# Mutating a minibinder against cell wall protein PhiA

The target is cell wall protein PhiA from Mycosphaerellaceae.

Target sequence: MLLQTLLALTPLALASAIPQAPNTAIPTFGDRFGITATGPGITNIDLRAQAGRLYIGGPQTPHCENAARQDFATFVRYSDKTLYLFKYGPPPQQVWVDASGMGQGITGYANVDGNSTAPRNASWGAWEVDEGTGEVSFEGVGAKACPTGEEGRWSLWFSESEMPGWQSGCVDVGLRAYAAPARVACEYTTE

Starting binder sequence: QSLLEFILNDPNLMVAFIQFLEFVEEQLEEAEDEDEDEAEEKIAQKLRQMAEYISSKLRKRQQQ

Computed backbone of the complex, before any changes:
Amino acid sequence: MLLQTLLALTPLALASAIPQAPNTAIPTFGDRFGITATGPGITNIDLRAQAGRLYIGGPQTPHCENAARQDFATFVRYSDKTLYLFKYGPPPQQVWVDASGMGQGITGYANVDGNSTAPRNASWGAWEVDEGTGEVSFEGVGAKACPTGEEGRWSLWFSESEMPGWQSGCVDVGLRAYAAPARVACEYTTE
Amino acid sequence: QSLLEFILNDPNLMVAFIQFLEFVEEQLEEAEDEDEDEAEEKIAQKLRQMAEYISSKLRKRQQQ
Repeated sequence: MLLQTLLALTPLALASAIPQAPNTAIPTFGDRFGITATGPGITNIDLRAQAGRLYIGGPQTPHCENAARQDFATFVRYSDKTLYLFKYGPPPQQVWVDASGMGQGITGYANVDGNSTAPRNASWGAWEVDEGTGEVSFEGVGAKACPTGEEGRWSLWFSESEMPGWQSGCVDVGLRAYAAPARVACEYTTE
Repeated sequence: QSLLEFILNDPNLMVAFIQFLEFVEEQLEEAEDEDEDEAEEKIAQKLRQMAEYISSKLRKRQQQ
């Protein structure tokens, strides 16, 4: 009864249920995708989502469907140029950049509810994925990877500064989106 | 005015609803095997989360 009624309201979900092999295809709106970073000292390293921040490399401890383990953050984007982590149900976890003078391009995510941890001046879009290359950009600003003090883990920043957040050792990185239709939904930590 | 109009005019509510529908589809697809009661319980739990989320957004709109 309830299940049958809900099934009748989800025609788009039937198309998305077809299993597909892993591929390097450039994702479109509504597709599940990962993002890798490449730059000096950083070779094809996936983004992770931990404690409200996005990192290149390092750990994440999300709570995934069916207790699955996922080492890489999975995203979805929509035609209004918004970017979210792929999860089921509320609240959505939306990706932000704080490009203000205080934030200097620091990048994270937050539950978009009454308890949001996003900075007051956070910007939530315009996220772009280039249809020809899969390059990910935010408002035309390039990405940087900044050392965290943990080997193999960099924080993600969108800034034209060589020293965003007054940090030394930041390098330019290219971000590449890739379709990942087999990834499962996870709720990412915000603390 | 209406709850449906409120949801349709809030981009984050629309995303949450899309994500809920994707969850329902996955649970119904898995239930074809033999765990229909478990799927129904998971869907009901997620629906309660949606109701709480909508209620929270309505309360905040009234406070602004």

All structures and mutation effects here come from computation, and none has been measured by experiment.

## V15Y/E25L

With the starting binder as the template, what does V15Y/E25L in helix 2 do?

Result: A predicted loss, so the template stays. Binder V15 nestles against target Y78, Y84 and P92. Tyrosine adds a hydrogen bond to target D80 but leaves P92, and binder Q19 loses its hold on target K87. Position 25 has no lasting contact either way. The ring may be too large for the site, though the two mutations are not tested separately.

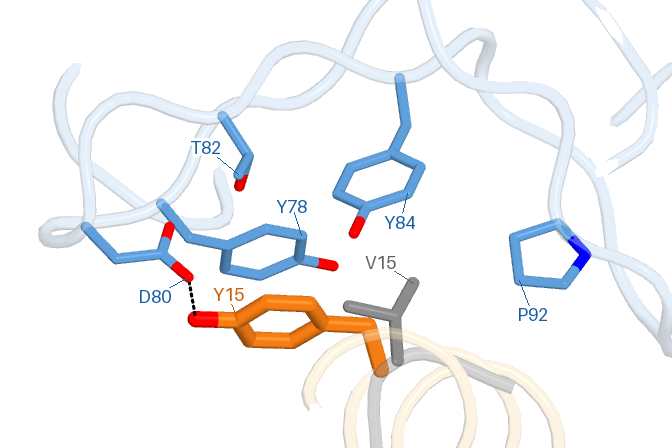
V15Y near target Y78, D80, Y84 and P92, with the old side chain gray, the new one orange and target residues blue. Dashes in these pictures mark polar contacts in a single prediction; the description keeps to bonds found in a majority of the models.

## E29W/Y53R

How does the binder fare with E29W in helix 2 and Y53R in helix 3?

Result: The predicted loss is large, and both mutations are dropped. In the template, E29 has no stable contact, while Y53 lies against target P90, P91, P92 and D113 and hydrogen bonds to the V112 backbone. The variant cannot be placed reliably on the target. Aromatic rings stack well on prolines, so removing Y53 is the likelier cause, but E29W may contribute.

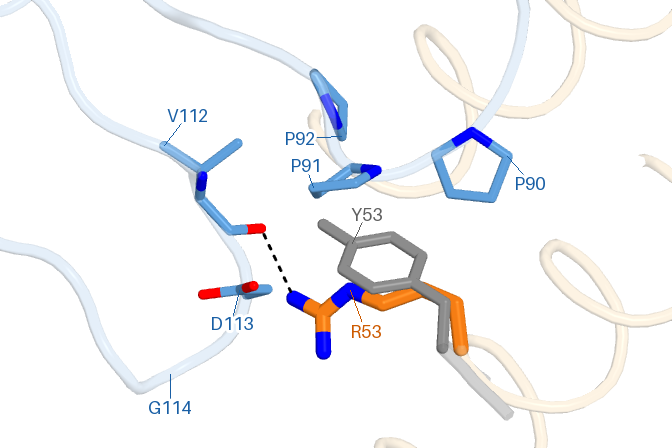
Y53R beside target P90, P91, P92, V112 and D113.

## Q19Y/Q27Y/Y53M/K60Y

What follows from Q19Y/Q27Y/Y53M/K60Y, spread over helices 2 and 3?

Result: A large predicted loss leaves the template unchanged. Binder Q19 originally hydrogen bonds to the backbone of target K87, while binder Q27 and K60 only graze the target. No dependable binding mode emerges for the variant. Losing the Y53 ring is again a plausible cause, but any of the added tyrosines could share the blame.

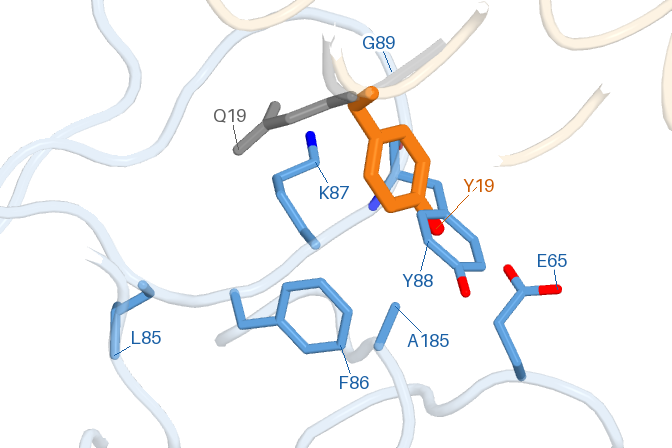
Q19Y, with the variant laid onto the earlier design's pose, near target F86, K87, Y88 and G89.

## F6L

Does F6L, a smaller hydrophobic side chain in helix 1, make a difference?

Result: The prediction hardly moves, and the template keeps F6. Neither side chain makes sustained contact with the target, which probably explains the tolerance.

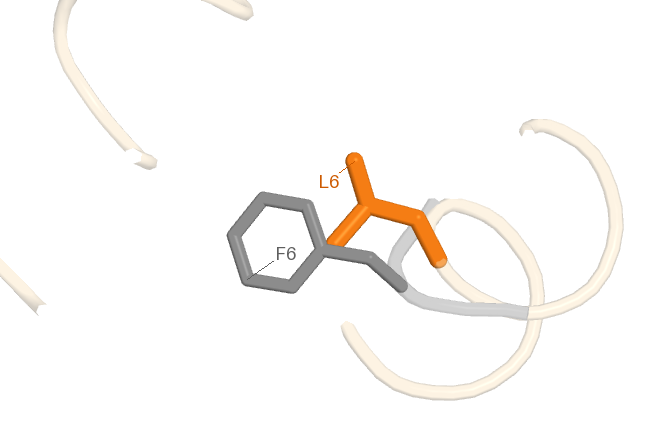
F6L, with no target residue close enough to be drawn.

## P11Q/E26H

What is the effect of P11Q/E26H in helix 2?

Result: A predicted gain makes this variant the new template. Binder P11 only brushes target D80, whereas glutamine rests against it and hydrogen bonds to both D80 and T82. Its longer, polar side chain suits that carboxylate and hydroxyl. Binder position 26 touches target Y88 before and after. The contacts point to P11Q, although neither mutation is tested alone.

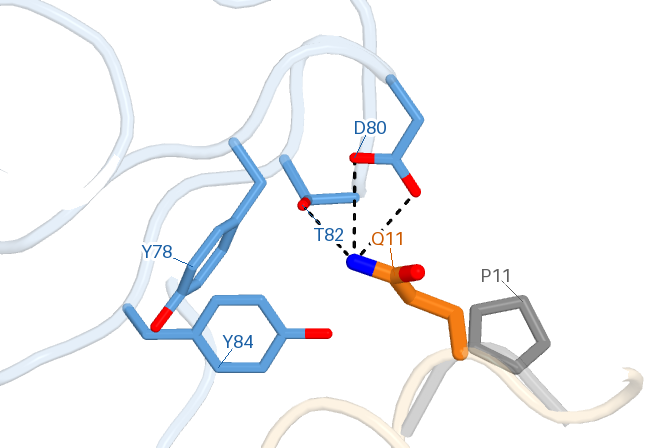
P11Q among target Y78, D80, T82 and Y84.

## Q19F

What happens when Q19F replaces an amide in helix 2 with an aromatic ring?

Result: There is no clear predicted change, so the template keeps Q19. Glutamine contacts target K87 and Y88, while phenylalanine meets V76, Y84, F86 and K87. Binder E22 gains a salt bridge to target R32 but leaves Y88, and binder Q11 loses its hydrogen bond to target D80. The added hydrophobic contact may be offset by these losses.

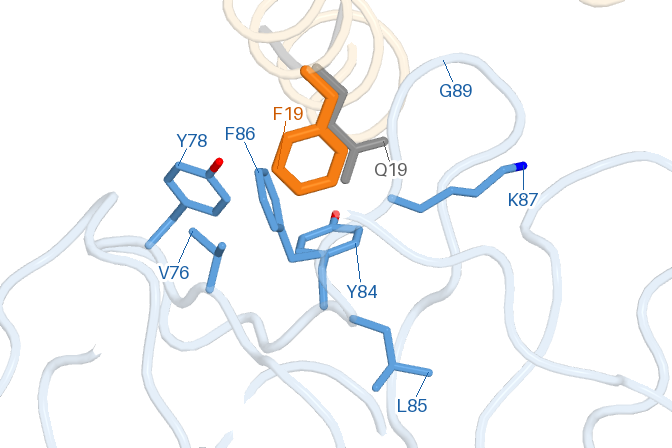
Q19F beside target V76, Y84, F86 and K87.

## F23Y

Does adding a hydroxyl through F23Y in helix 2 matter?

Result: The variant is predicted to be about level with the template and is not adopted. Either ring leans on target Y88, and the hydroxyl finds no hydrogen bond partner on the target, so the ring seems to do the work.

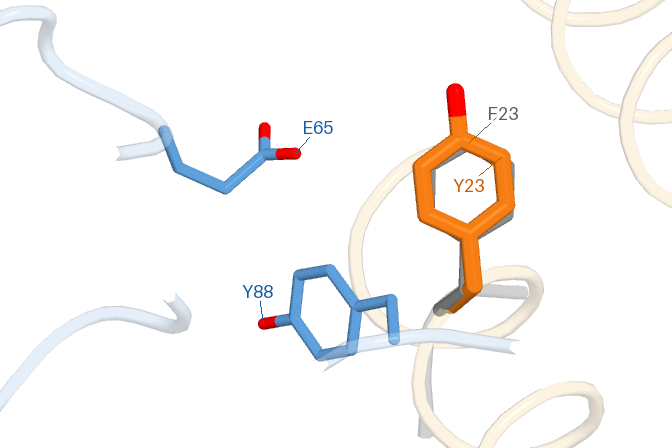
F23Y with target E65 and Y88.

## E22Y/E25D

How does helix 2 respond to E22Y/E25D?

Result: The pair brings a large predicted loss and is discarded. Binder E22 touches target Y88. Tyrosine keeps that contact, adds target F86 and hydrogen bonds to the G30 backbone. Shortening binder E25 removes only a faint contact with target L14. These contacts do not explain the loss, though the missing negative charge at position 22 may matter.

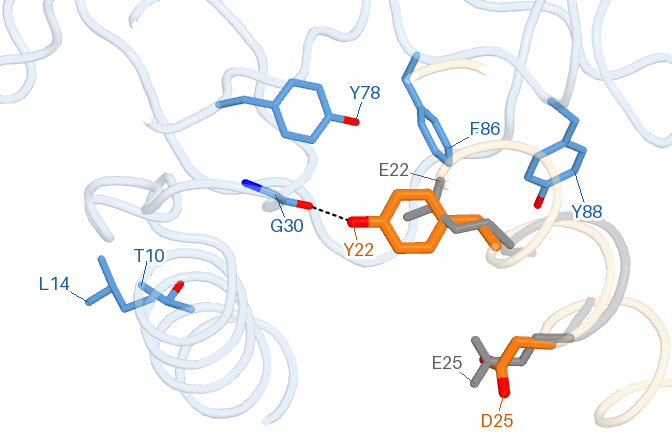
E22Y/E25D near target L14, G30, F86 and Y88.

## K46F

What does K46F, an aromatic ring in place of a helix 3 lysine, do?

Result: It causes a large predicted loss, and K46 stays. The lysine only skims target Y88 and G89, while phenylalanine sits more firmly against both, so the contacts give no direct explanation. One possibility is that a positive charge is useful near target E65, with which binder K46 forms a salt bridge in the V15Y/E25L variant.

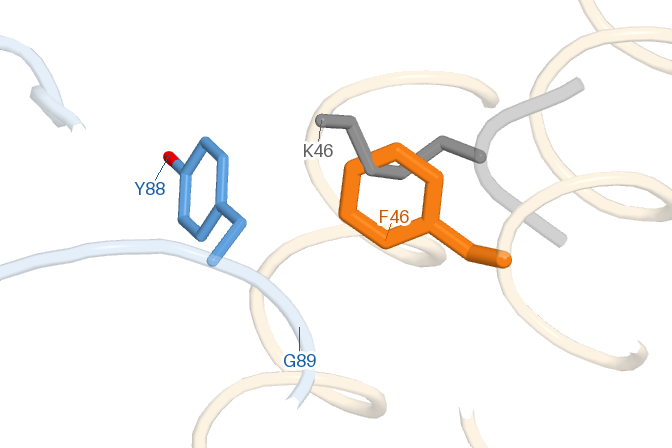
K46F beside target Y88 and G89.

## F17V

Is the binder sensitive to F17V in helix 2?

Result: Neither a gain nor a loss is predicted, and the template keeps F17. Neither residue holds a contact with the target. Binder A16 slips away from target P90, apparently at little cost.

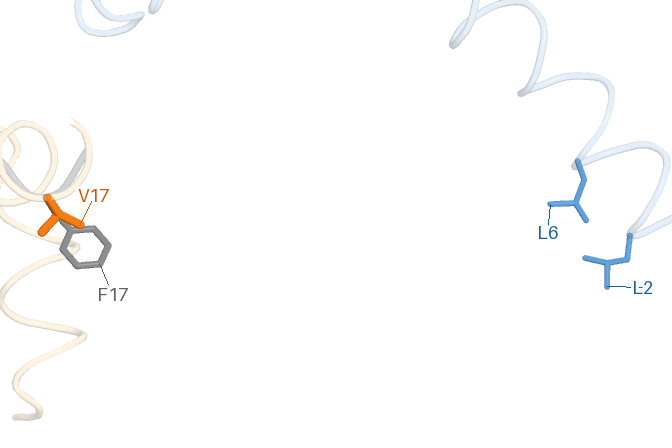
F17V with target L2 and L6.

## N12F

What comes of N12F near the start of helix 2?

Result: The outcome is a predicted loss, so N12 remains. Asparagine hydrogen bonds to target Y84 and touches V112. Phenylalanine keeps the V112 contact but cannot form that bond. The binder also shifts, and its Q11 no longer rests against target D80. The small polar side chain probably helps position this end of the helix.

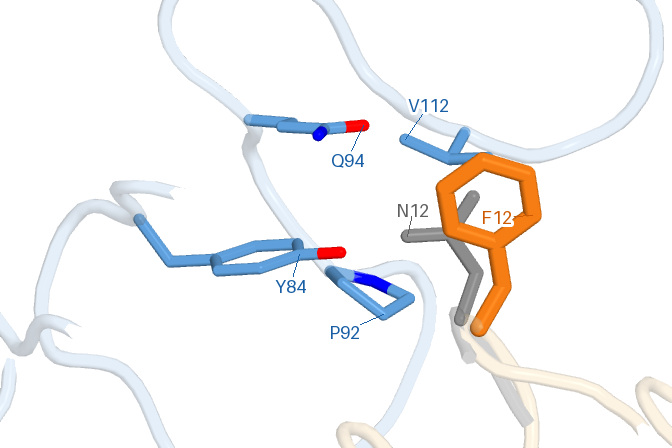
N12F among target Y84, P92, Q94 and V112.

## F20Y/E22T/L47M/Q49I

How does F20Y/E22T/L47M/Q49I, in helices 2 and 3, compare with the template?

Result: It shows a predicted loss and is set aside. Binder position 20 still only grazes target G89, and position 47 stays out of contact. Binder T22 adds target F86 to the existing Y88 contact, and binder I49 settles more closely on target P90. The contacts do not account for the loss. As with E22Y/E25D, the acid at position 22 disappears, but its effect is not isolated.

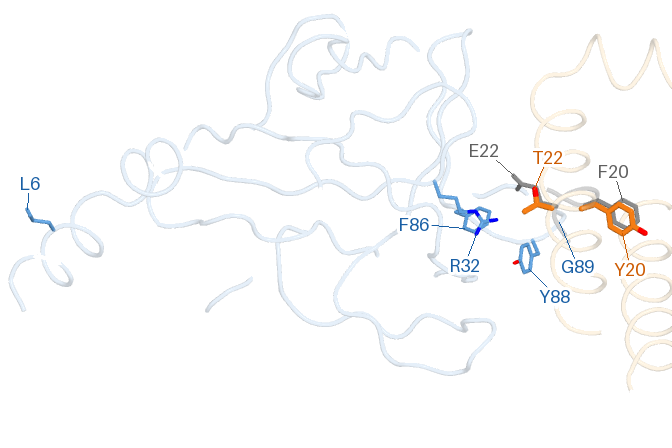
F20Y/E22T near target R32, F86, Y88 and G89.

## Q19F/F23Y/M50L/S56M

What happens when Q19F/F23Y in helix 2 is combined with M50L/S56M in helix 3?

Result: Together they give a predicted gain, and all four enter the template. The binder shifts, and F19 keeps glutamine's contacts with target K87 and Y88 while adding the hydrophobic V76, Y84 and F86. Binder Y23 stays on target Y88, and binder L50 largely withdraws from target P90. Binder M56 reaches target D113, which the short serine does not. Elsewhere, binder E22 trades target Y88 for a salt bridge with R32.

Q19F and F23Y are each neutral alone, so the gain presumably comes from the helix 3 mutations or from the combination.

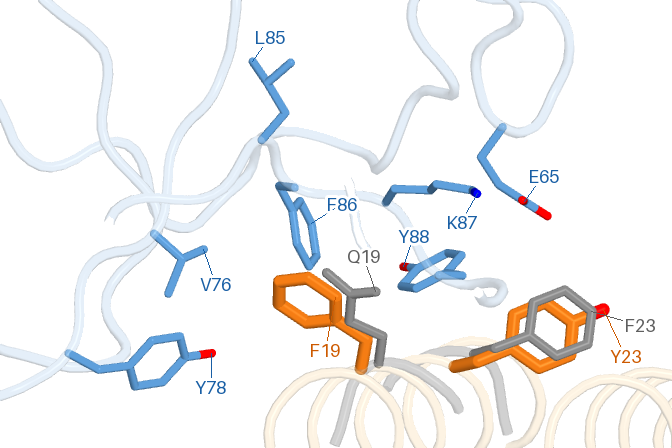
Q19F/F23Y beside target V76, F86, K87 and Y88.

## K60H

Does K60H, near the end of helix 3, change anything?

Result: The prediction is essentially unchanged, and K60 is retained. Lysine lightly touches target D113 and G114, while histidine sits against G114. A glycine offers little surface, which may be why the closer contact adds so little.

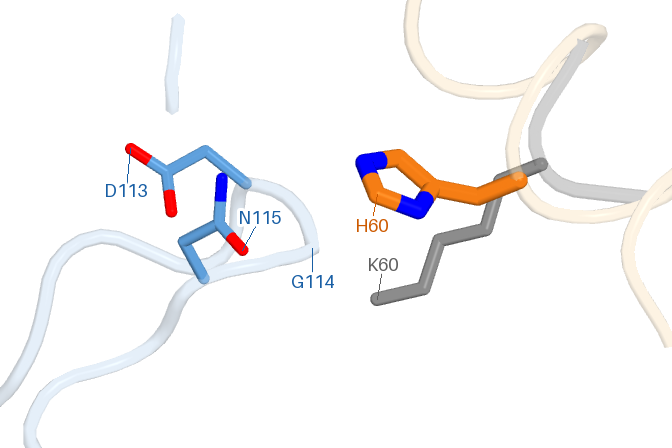
K60H near target D113, G114 and N115.

## I43Q

What is the effect of making a helix 3 position polar with I43Q?

Result: A large loss is predicted, so the template keeps I43. Neither residue has a persistent target contact, so the interface offers no explanation. Isoleucine may help hold the binder's helices together, a role that polar glutamine would fill poorly.

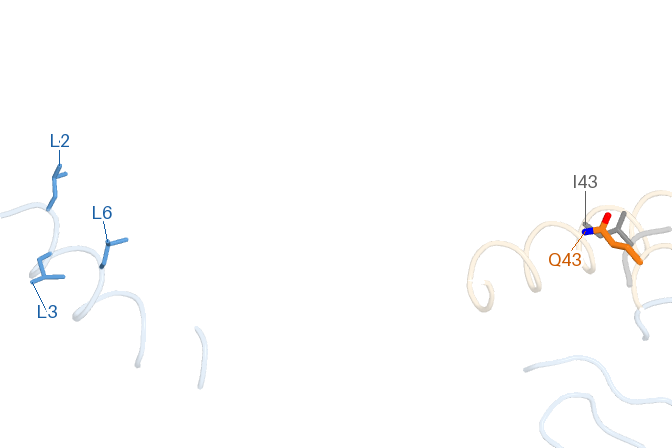
I43Q with target L2, L3 and L6.

## H26Y/E36L

How do H26Y in helix 2 and E36L in helix 3 fare together?

Result: The pair is about neutral in the prediction and is not carried forward. Binder H26 touches target Y88, and the longer tyrosine also reaches E65 and hydrogen bonds to N66. Binder position 36 has no lasting contact in either form. Bonds to a polar loop may simply replace bonds to water, yielding little.

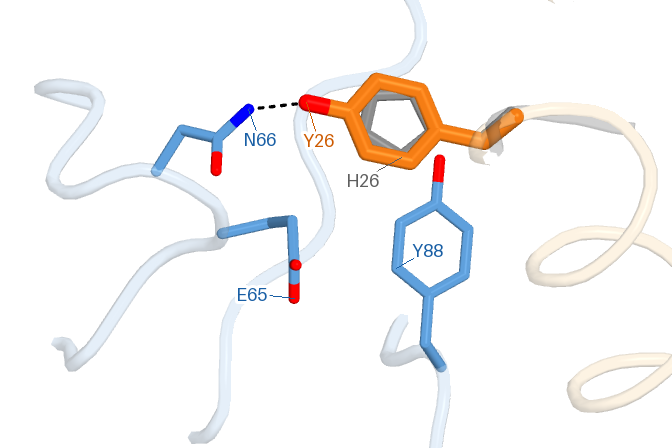
H26Y beside target E65, N66 and Y88.

## E22D

What does E22D do by shortening a helix 2 side chain while keeping its charge?

Result: It yields a predicted gain and joins the template. Binder E22 forms a salt bridge with target R32. Aspartate bridges both R32 and R183, and also lies against target Y88 and hydrogen bonds to it. Binder E25 and E29 gain salt bridges to target R183, and binder H26 touches it too, although binder F19 loses target K87. The shorter acid appears to let this acidic stretch of helix gather around the arginine.

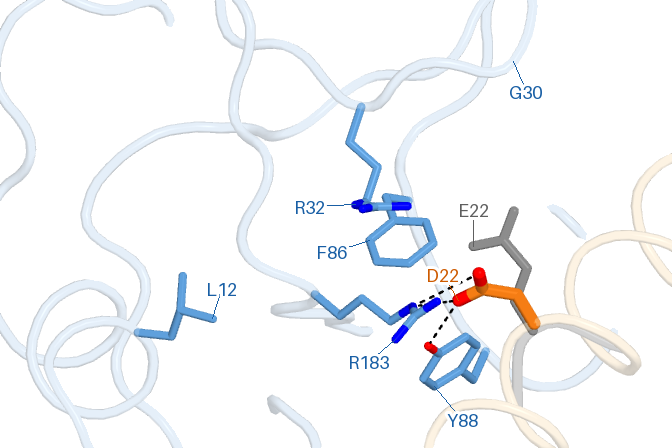
E22D among target R32, F86, Y88 and R183.

## The final design and what PhiA wants from a binder

The best design carries P11Q/Q19F/E22D/F23Y/E26H/M50L/S56M. It shows a large predicted gain over the start, and its interface is modelled with confidence.

Final binder sequence: QSLLEFILNDQNLMVAFIFFLDYVEHQLEEAEDEDEDEAEEKIAQKLRQLAEYISMKLRKRQQQ

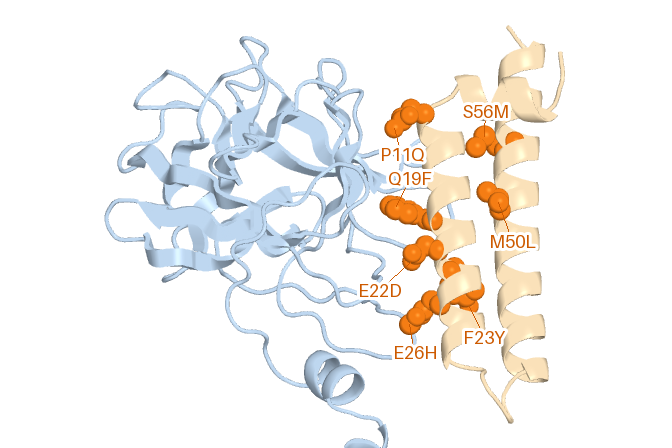
The whole final complex, with the target pale blue, the binder pale orange and side chains that differ from the start as orange spheres.

Early in helix 2, the predictions favor polar side chains: binder Q11 for target D80 and T82, and binder N12 for target Y84. Next come hydrophobic ones, a compact V15 against target Y78, Y84 and P92, and an aromatic F19 against target V76, F86 and Y88, though F19 accompanies a gain only in combination. Either phenylalanine or tyrosine serves at binder position 23. The clearest single improvement is the short acid D22 facing target R32 and R183, supported by binder E25 and E29.

In helix 3, the predictions favor keeping the Y53 ring on target P90, P91 and P92, the positive K46 near target E65, and the hydrophobic I43 despite its lack of target contact. Binder M56 and K57 complete the interface at target D113.

They disfavor phenylalanine at binder positions 12 and 46, and glutamine at 43. Variants that enlarge V15, remove the acid at 22 or replace Y53 also show predicted losses, though always alongside other mutations. Extra contact alone is a poor guide here, since several bulkier side chains touch more of PhiA without any predicted gain.